# Fitting a nanobody to a Nocardia DUF1508 protein

How can a binder cover a surface where charged, oily and very small side chains sit side by side? This site on a DUF1508 domain-containing protein from Nocardia poses that problem: a helix mixes acids, alanines, leucine, tryptophan and arginine, and neighbouring strands add more tryptophan and arginine.

Target sequence: MAVSGTGAGSGGPLCPADATGGWEPAGTPDAPWLVKDYGEYRGRVTRTAGATCVWRVGRPDGSMLRESSARGVEEAKALADAWVARARGQAEGDRV

Starting nanobody: EVQLVESGGGLVQAGGSLRLSCVASGILLDDAILAWYRQPPGNERDWVATIHGEHTYYADSVKGRFTVSRDNAKNTLYLQMNSLEPEDTATYYCWDLDNEIWGQGTLVTVSS

Computed backbone of the complex, before any changes:
Amino acid sequence: MAVSGTGAGSGGPLCPADATGGWEPAGTPDAPWLVKDYGEYRGRVTRTAGATCVWRVGRPDGSMLRESSARGVEEAKALADAWVARARGQAEGDRV
Amino acid sequence: EVQLVESGGGLVQAGGSLRLSCVASGILLDDAILAWYRQPPGNERDWVATIHGEHTYYADSVKGRFTVSRDNAKNTLYLQMNSLEPEDTATYYCWDLDNEIWGQGTLVTVSS
């Protein structure tokens, strides 16, 4: 995988520049992904074929709560972040 | 049943502005995860922006020019588009994550 096209959301391999907004690089050079620690939740973004990504949110114990596809890294990170923000708000709303 | 209906598209000159609307029924926007996508002529749909509550997220290509917002009382999602460029020409769709429902789209044409 010699072509490093872009960092943010346009396609190409995942690279260190994609690790923004609290997302951190993980995996290996041959199979990179992004991970984000939200505390009670953990997010992961993996590149699939082409520009398509899969994002997932689970708990630190490894249980998965949501997984879906996205057309790029920017979208995948945004959807994971939005999903977690809602999950946190629902937990807080239950106390009110 | 969940429905999303976009409106507000039209012809605008480069450098101009336009506000799109997406009226939702069957869901409340307060807690929905909603997004705008666009499909340029002859191309695939591209992500534009996502909103949940007060949290907003933008594609780099539109940051600083587009603003997504909502009016919960009207159950309506908006996309304010400023400093429009010909490359922004597309059919714009709103979308709901949980129901995976698309609107019918509204065409925006930016002329140079």

Every structure and binding outcome here is computed, and none is measured. Numbering runs sequentially along each chain rather than following an antibody scheme. Each trial swaps residues in the nanobody and is compared with the reference, the best design so far.

## Trial 1: p.Gly53Gln/p.Glu100Asp

Gly53 in CDR2 has no steady target contact, while Glu100 in CDR3 forms a salt bridge with the target's Arg66. What happens with glutamine and a shorter acid?

Result: The pair is predicted to improve binding and becomes the reference. Neither new residue touches the target steadily, so the contacts do not explain the gain, and neither swap can take sole credit.

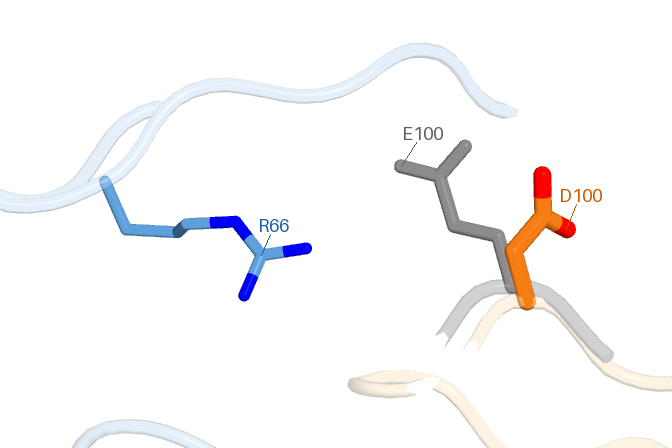
The p.Glu100Asp swap near Arg66, with the old side chain gray, the new one orange and target residues blue. These views use one predicted model apiece and draw its polar contacts as dashes; the text goes by what most predictions agree on, which may be fewer bonds.

## Trial 2: p.Asp31Phe/p.Ala32Pro

In CDR1, Asp31 hydrogen-bonds to the target's Gln90 and rests against its Arg86, with a backbone hydrogen bond there too. Ala32 grazes Arg86. How do phenylalanine and proline fare?

Result: They are expected to hurt badly and are dropped. No reliable bound arrangement emerges. Phenylalanine may disrupt the polar contacts, or proline may distort the loop.

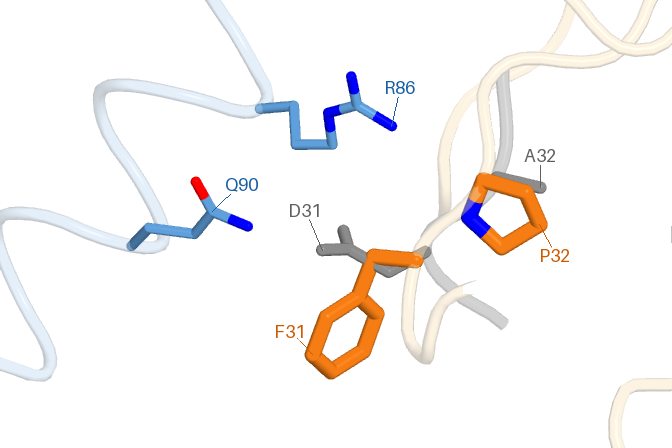
The p.Asp31Phe/p.Ala32Pro swaps with target Arg86 and Gln90.

## Trial 3: p.His52Tyr

His52 in CDR2 lies against the target's Arg86. What does a larger aromatic ring do?

Result: Tyrosine is predicted to improve binding and joins the reference. It keeps the Arg86 contact and also reaches the target's Ala85, probably covering more of the helix.

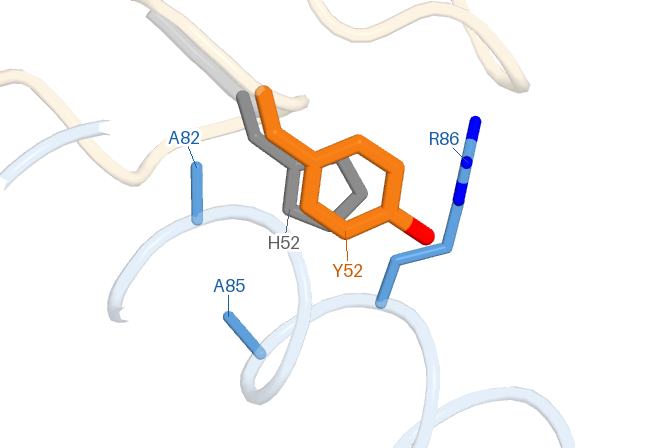
The p.His52Tyr swap with target Ala82, Ala85 and Arg86.

## Trial 4: p.Ala32Ser

Ala32 only brushes the target's Arg86. Does adding a hydroxyl matter?

Result: Predicted binding is about the same, so alanine stays. Serine's contact is equally faint, suggesting that the hydroxyl finds no useful partner.

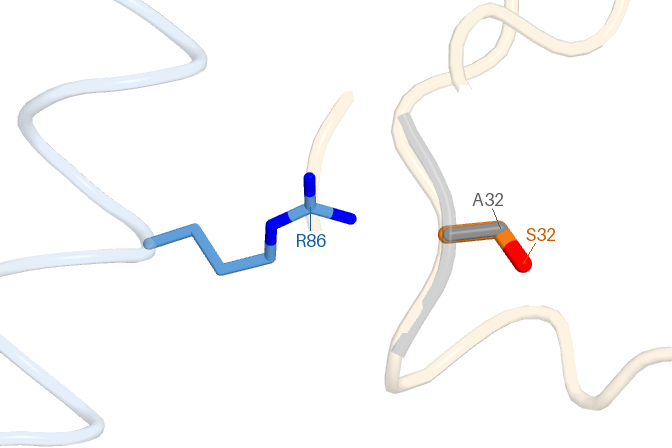
The p.Ala32Ser swap beside target Arg86.

## Trial 5: p.Asp31Asn

In the current reference, Asp31 makes a backbone hydrogen bond with the target's Arg86. What follows from removing its charge while keeping its shape?

Result: The swap is expected neither to help nor to hurt, and is not kept. Asparagine preserves the bond and leans on Arg86, so negative charge here seems dispensable.

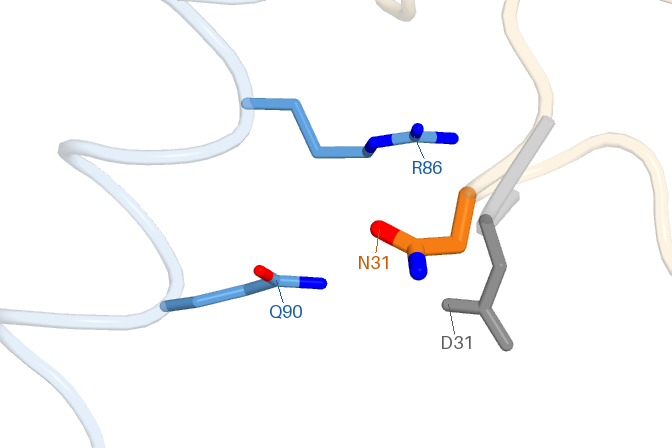
The p.Asp31Asn swap with target Arg86 and Gln90.

## Trial 6: p.Tyr52Arg/p.Asp98Ser

Tyr52 covers the target's Ala85 and Arg86, and Asp98 in CDR3 forms salt bridges with its Arg66 and Arg86. What if the binder gains a base and loses an acid?

Result: The pair is predicted to impair binding severely and is discarded. The model cannot place the binder with confidence. Both swaps make it more positive near target arginines, a plausible cause, though their effects cannot be separated.

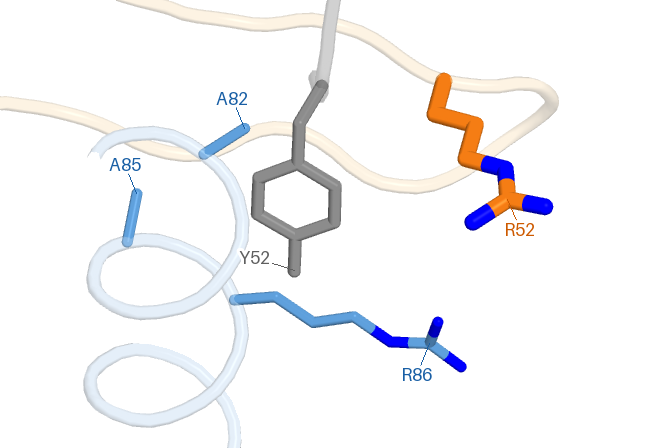
The p.Tyr52Arg swap with target Ala82, Ala85 and Arg86.

## Trial 7: p.Thr50Leu/p.Leu97Phe

Thr50 in CDR2 skims the target's Ala78, Leu79 and Ala82. Leu97 in CDR3 sits against its strand residues Trp55 and Arg66. How does more hydrophobic bulk fit?

Result: Together the swaps are expected to help, and both enter the reference. Leu50 settles against the target's Leu79, while Phe97 keeps leucine's partners and adds the target's Leu79 and Trp83. The binder loses its Ile33 contact with Trp83 and its Asp98 salt bridge to Arg66, but fuller nonpolar packing apparently outweighs these losses.

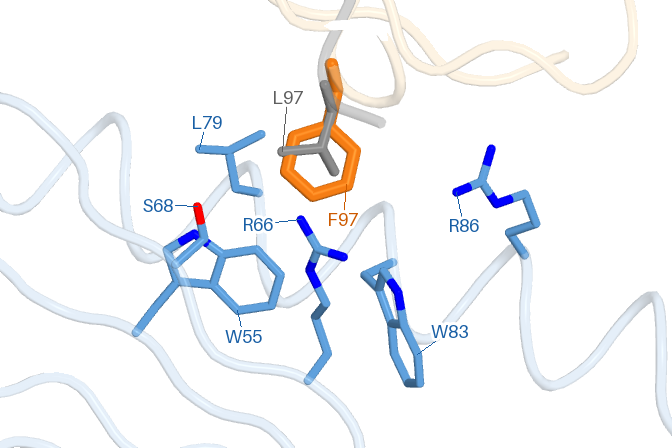
The p.Leu97Phe swap with target Trp55, Arg66, Leu79 and Trp83.

## Trial 8: p.Ile33Val/p.Tyr52Asp

Ile33 in CDR1 contacts the target's Ala82 and Arg86, and Tyr52 its Ala85 and Arg86. What do a smaller hydrophobe and an acid do here?

Result: They are predicted to impair binding greatly, and the reference stands. Val33 keeps isoleucine's partners, but Asp52 lies on the target's Ala82 and Ala85 without pairing with Arg86. The binder's Asp31 and His55 lose contacts, while its Asp46 gains a salt bridge to the target's Arg71 and its Asp98 presses against Arg86. Placing a charge on alanines probably contributes to the decline.

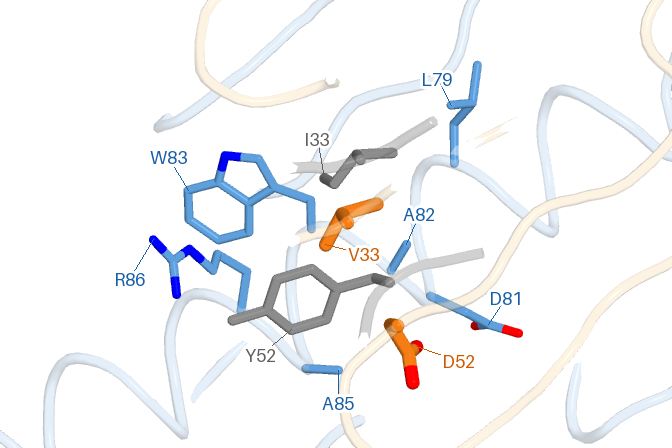
The p.Ile33Val/p.Tyr52Asp swaps with target Ala82, Ala85 and Arg86.

## Trial 9: p.Tyr57Phe

Tyr57 in CDR2 lies across the target's Ala78, Asp81 and Ala82. Does its hydroxyl count?

Result: Predicted binding is essentially unchanged, and tyrosine remains. Phenylalanine touches the same residues, which suggests that the ring does the work.

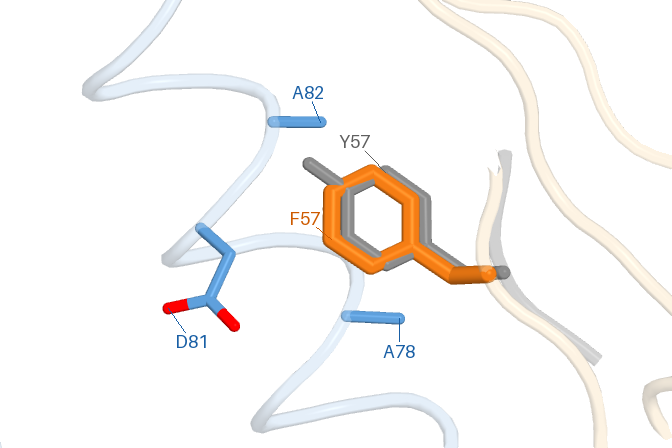
The p.Tyr57Phe swap with target Ala78, Asp81 and Ala82.

## Trial 10: p.Phe97Ile

Phe97 meets the target's Trp55, Arg66, Leu79 and Trp83. How does a branched aliphatic side chain compare?

Result: Isoleucine is expected to hurt and is set aside. It retains only Trp55, although the binder's Leu50 picks up the target's Ala78. The ring's reach between strands and helix seems to matter beyond hydrophobicity alone.

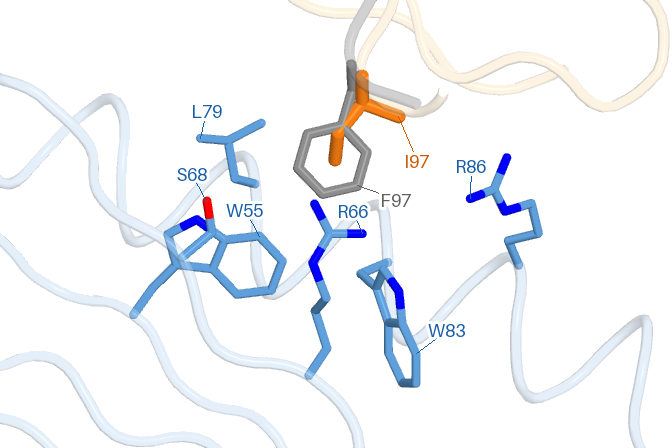
The p.Phe97Ile swap with target Trp55, Arg66, Leu79 and Trp83.

## Trial 11: p.Tyr52Arg/p.Tyr57Ala

Tyr52 rests on the target's Ala85 and Arg86, and Tyr57 on its Ala78, Asp81 and Ala82. What happens when arginine and alanine replace the rings?

Result: A large loss of binding is predicted, so both tyrosines stay. Arg52 touches only the like-charged Arg86, and Ala57 hardly reaches Ala78. The binder's His55 shifts from Ala85 to Ala82, and its Leu50 gains Ala78. Repulsion and lost coverage of the helix may both contribute.

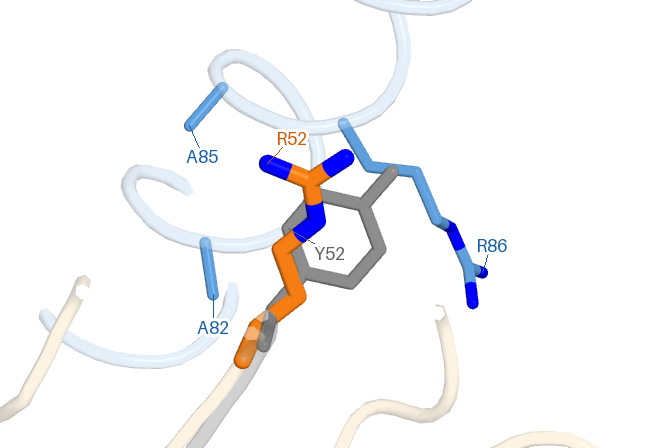
The p.Tyr52Arg swap with target Ala82, Ala85 and Arg86.

## Trial 12: p.Leu50Ile/p.Tyr57Phe

Leu50 contacts the target's Leu79, while Tyr57 spans its Ala78, Asp81 and Ala82. What comes of moving leucine's branch and removing tyrosine's hydroxyl?

Result: The combination is predicted to impair binding and is not adopted. Phe57 keeps its partners and was neutral alone, which points to Ile50. That residue touches Ala78 and Leu79, and the binder's Ile33 regains Trp83, but Phe97 loses Leu79. Branching near the backbone may disturb how these side chains fit together.

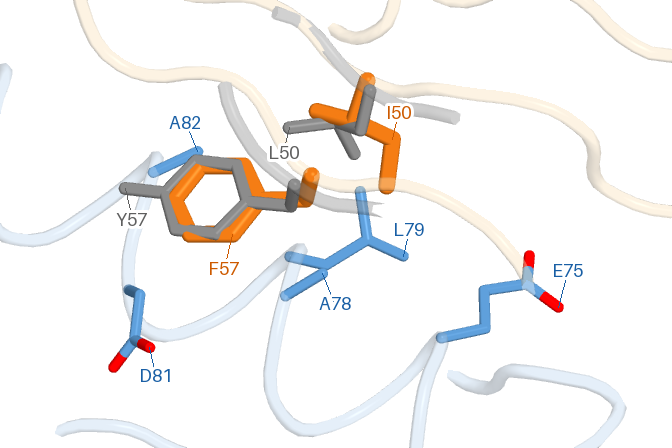
The p.Leu50Ile/p.Tyr57Phe swaps with target Ala78, Leu79, Asp81 and Ala82.

## Trial 13: p.Tyr57Val

Tyr57 extends over the target's Ala78, Asp81 and Ala82. What does a compact hydrophobe do in its place?

Result: Valine is expected to hurt greatly and is rejected. It reaches only Ala78, which the binder's Leu50 now also touches. Since phenylalanine is tolerated, the likely cost is losing a broad ring over the helix.

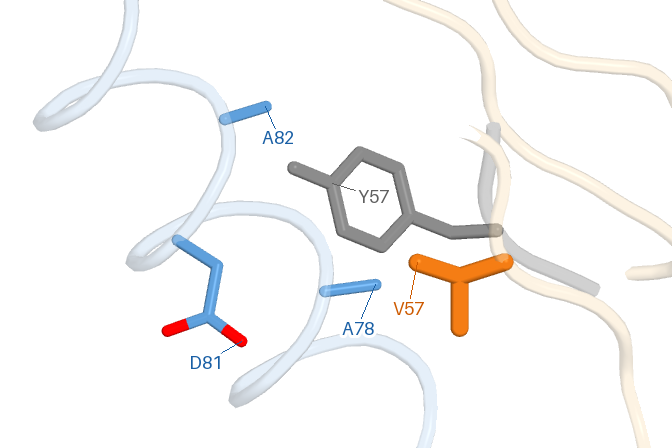
The p.Tyr57Val swap with target Ala78, Asp81 and Ala82.

## Trial 14: p.Ile33Val

Ile33 fits against the target's Ala82 and Arg86. What is the effect of removing just one carbon?

Result: The swap is predicted to impair binding, so isoleucine stays. Valine now only grazes both partners and is probably too short to pack well. This loss is smaller than in trial 8, suggesting that Asp52 adds its own penalty there.

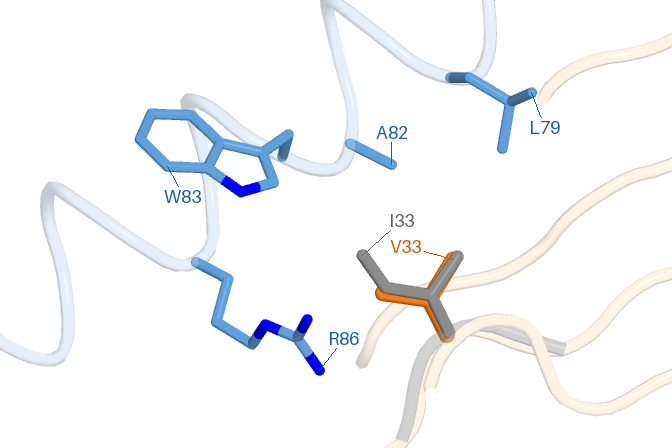
The p.Ile33Val swap with target Ala82 and Arg86.

## Trial 15: p.Leu29Ile/p.Leu50Thr

Leu29 in CDR1 has no lasting target contact, whereas Leu50 meets the target's Leu79. How do isoleucine and the original threonine fare?

Result: The pair is expected to hurt and is not carried forward. Ile29 stays clear of the target, and Thr50 merely brushes Ala78, Leu79 and Ala82. As with Ile50, the binder's Phe97 loses Leu79 while its Ile33 regains Trp83. Position 50 is the likelier cause, though Ile29 is not tested alone.

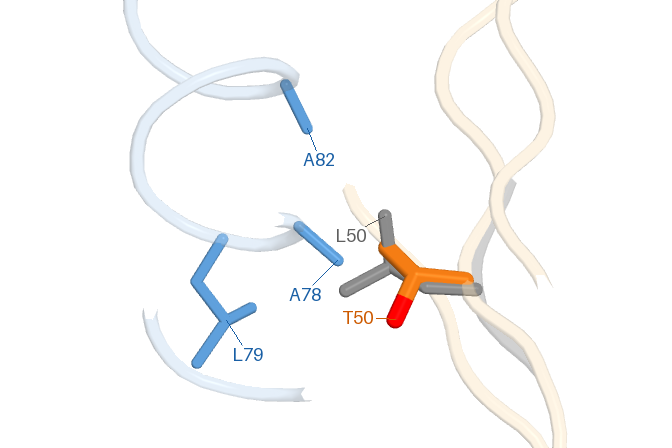
The p.Leu50Thr swap with target Ala78, Leu79 and Ala82.

## Trial 16: p.Ile33Trp/p.Tyr57Trp

Ile33 touches the target's Ala82 and Arg86, and Tyr57 its Ala78, Asp81 and Ala82. What does tryptophan do at both positions?

Result: Binding is predicted to be heavily impaired, and the reference is unchanged. No dependable complex is modelled. The bulky rings may crowd the helix around Ala82, but either swap could be responsible.

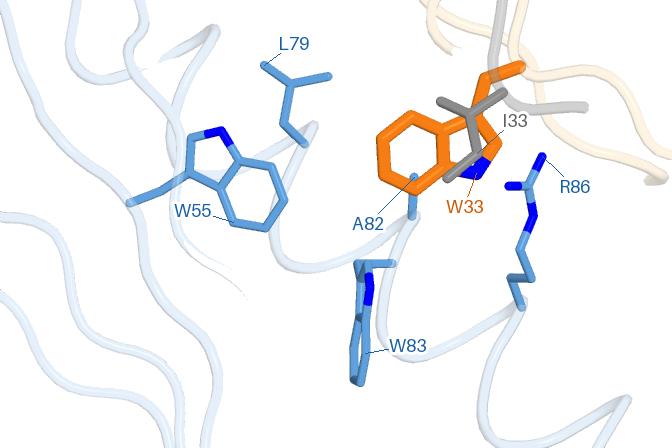
The p.Ile33Trp swap with target Ala82, Trp83 and Arg86.

## What this target wants from a binder

The best design is the reference from trial 7, carrying p.Thr50Leu/p.His52Tyr/p.Gly53Gln/p.Leu97Phe/p.Glu100Asp. It is predicted to bind far better than the starting nanobody, with a confidently modelled interface.

Final sequence: EVQLVESGGGLVQAGGSLRLSCVASGILLDDAILAWYRQPPGNERDWVALIYQEHTYYADSVKGRFTVSRDNAKNTLYLQMNSLEPEDTATYYCWDFDNDIWGQGTLVTVSS

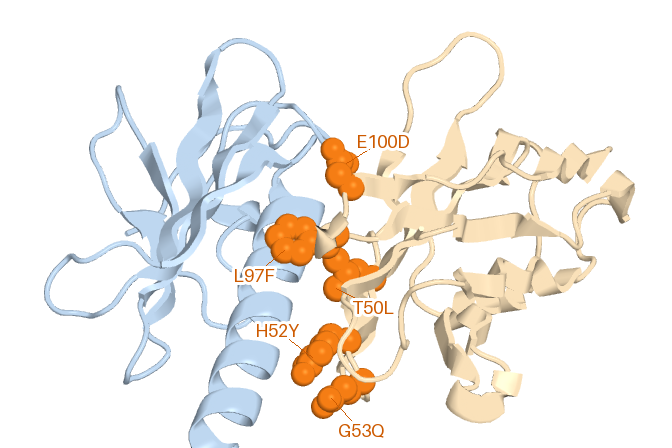
The final complex, with the target pale blue, the binder pale orange and side chains that differ from the start as orange spheres.

The predictions favor closely fitted nonpolar and aromatic side chains along the target's helix. On the binder, that means tyrosine or phenylalanine at 57 over Ala78, Asp81 and Ala82, tyrosine at 52 against Ala85 and Arg86, and isoleucine at 33 against Ala82 and Arg86. Leucine at 50 and phenylalanine at 97 converge on the target's Leu79, with the ring also reaching Trp55, Arg66 and Trp83.

Around this core, binder position 31 accepts aspartate or asparagine, and Asp98 pairs with the target's Arg86. The binder's Tyr37, Trp47 and Asp60 meet the acidic end of the helix, its His55 touches Ala85 and its Trp95 touches Leu79, but none of these is varied.

The predictions disfavor valine at 33 or 57, isoleucine at 97, and probably isoleucine or threonine at 50. Charge at 52, paired tryptophans at 33 and 57, and phenylalanine at 31 with proline at 32 also look best avoided, although that evidence comes only from combined swaps.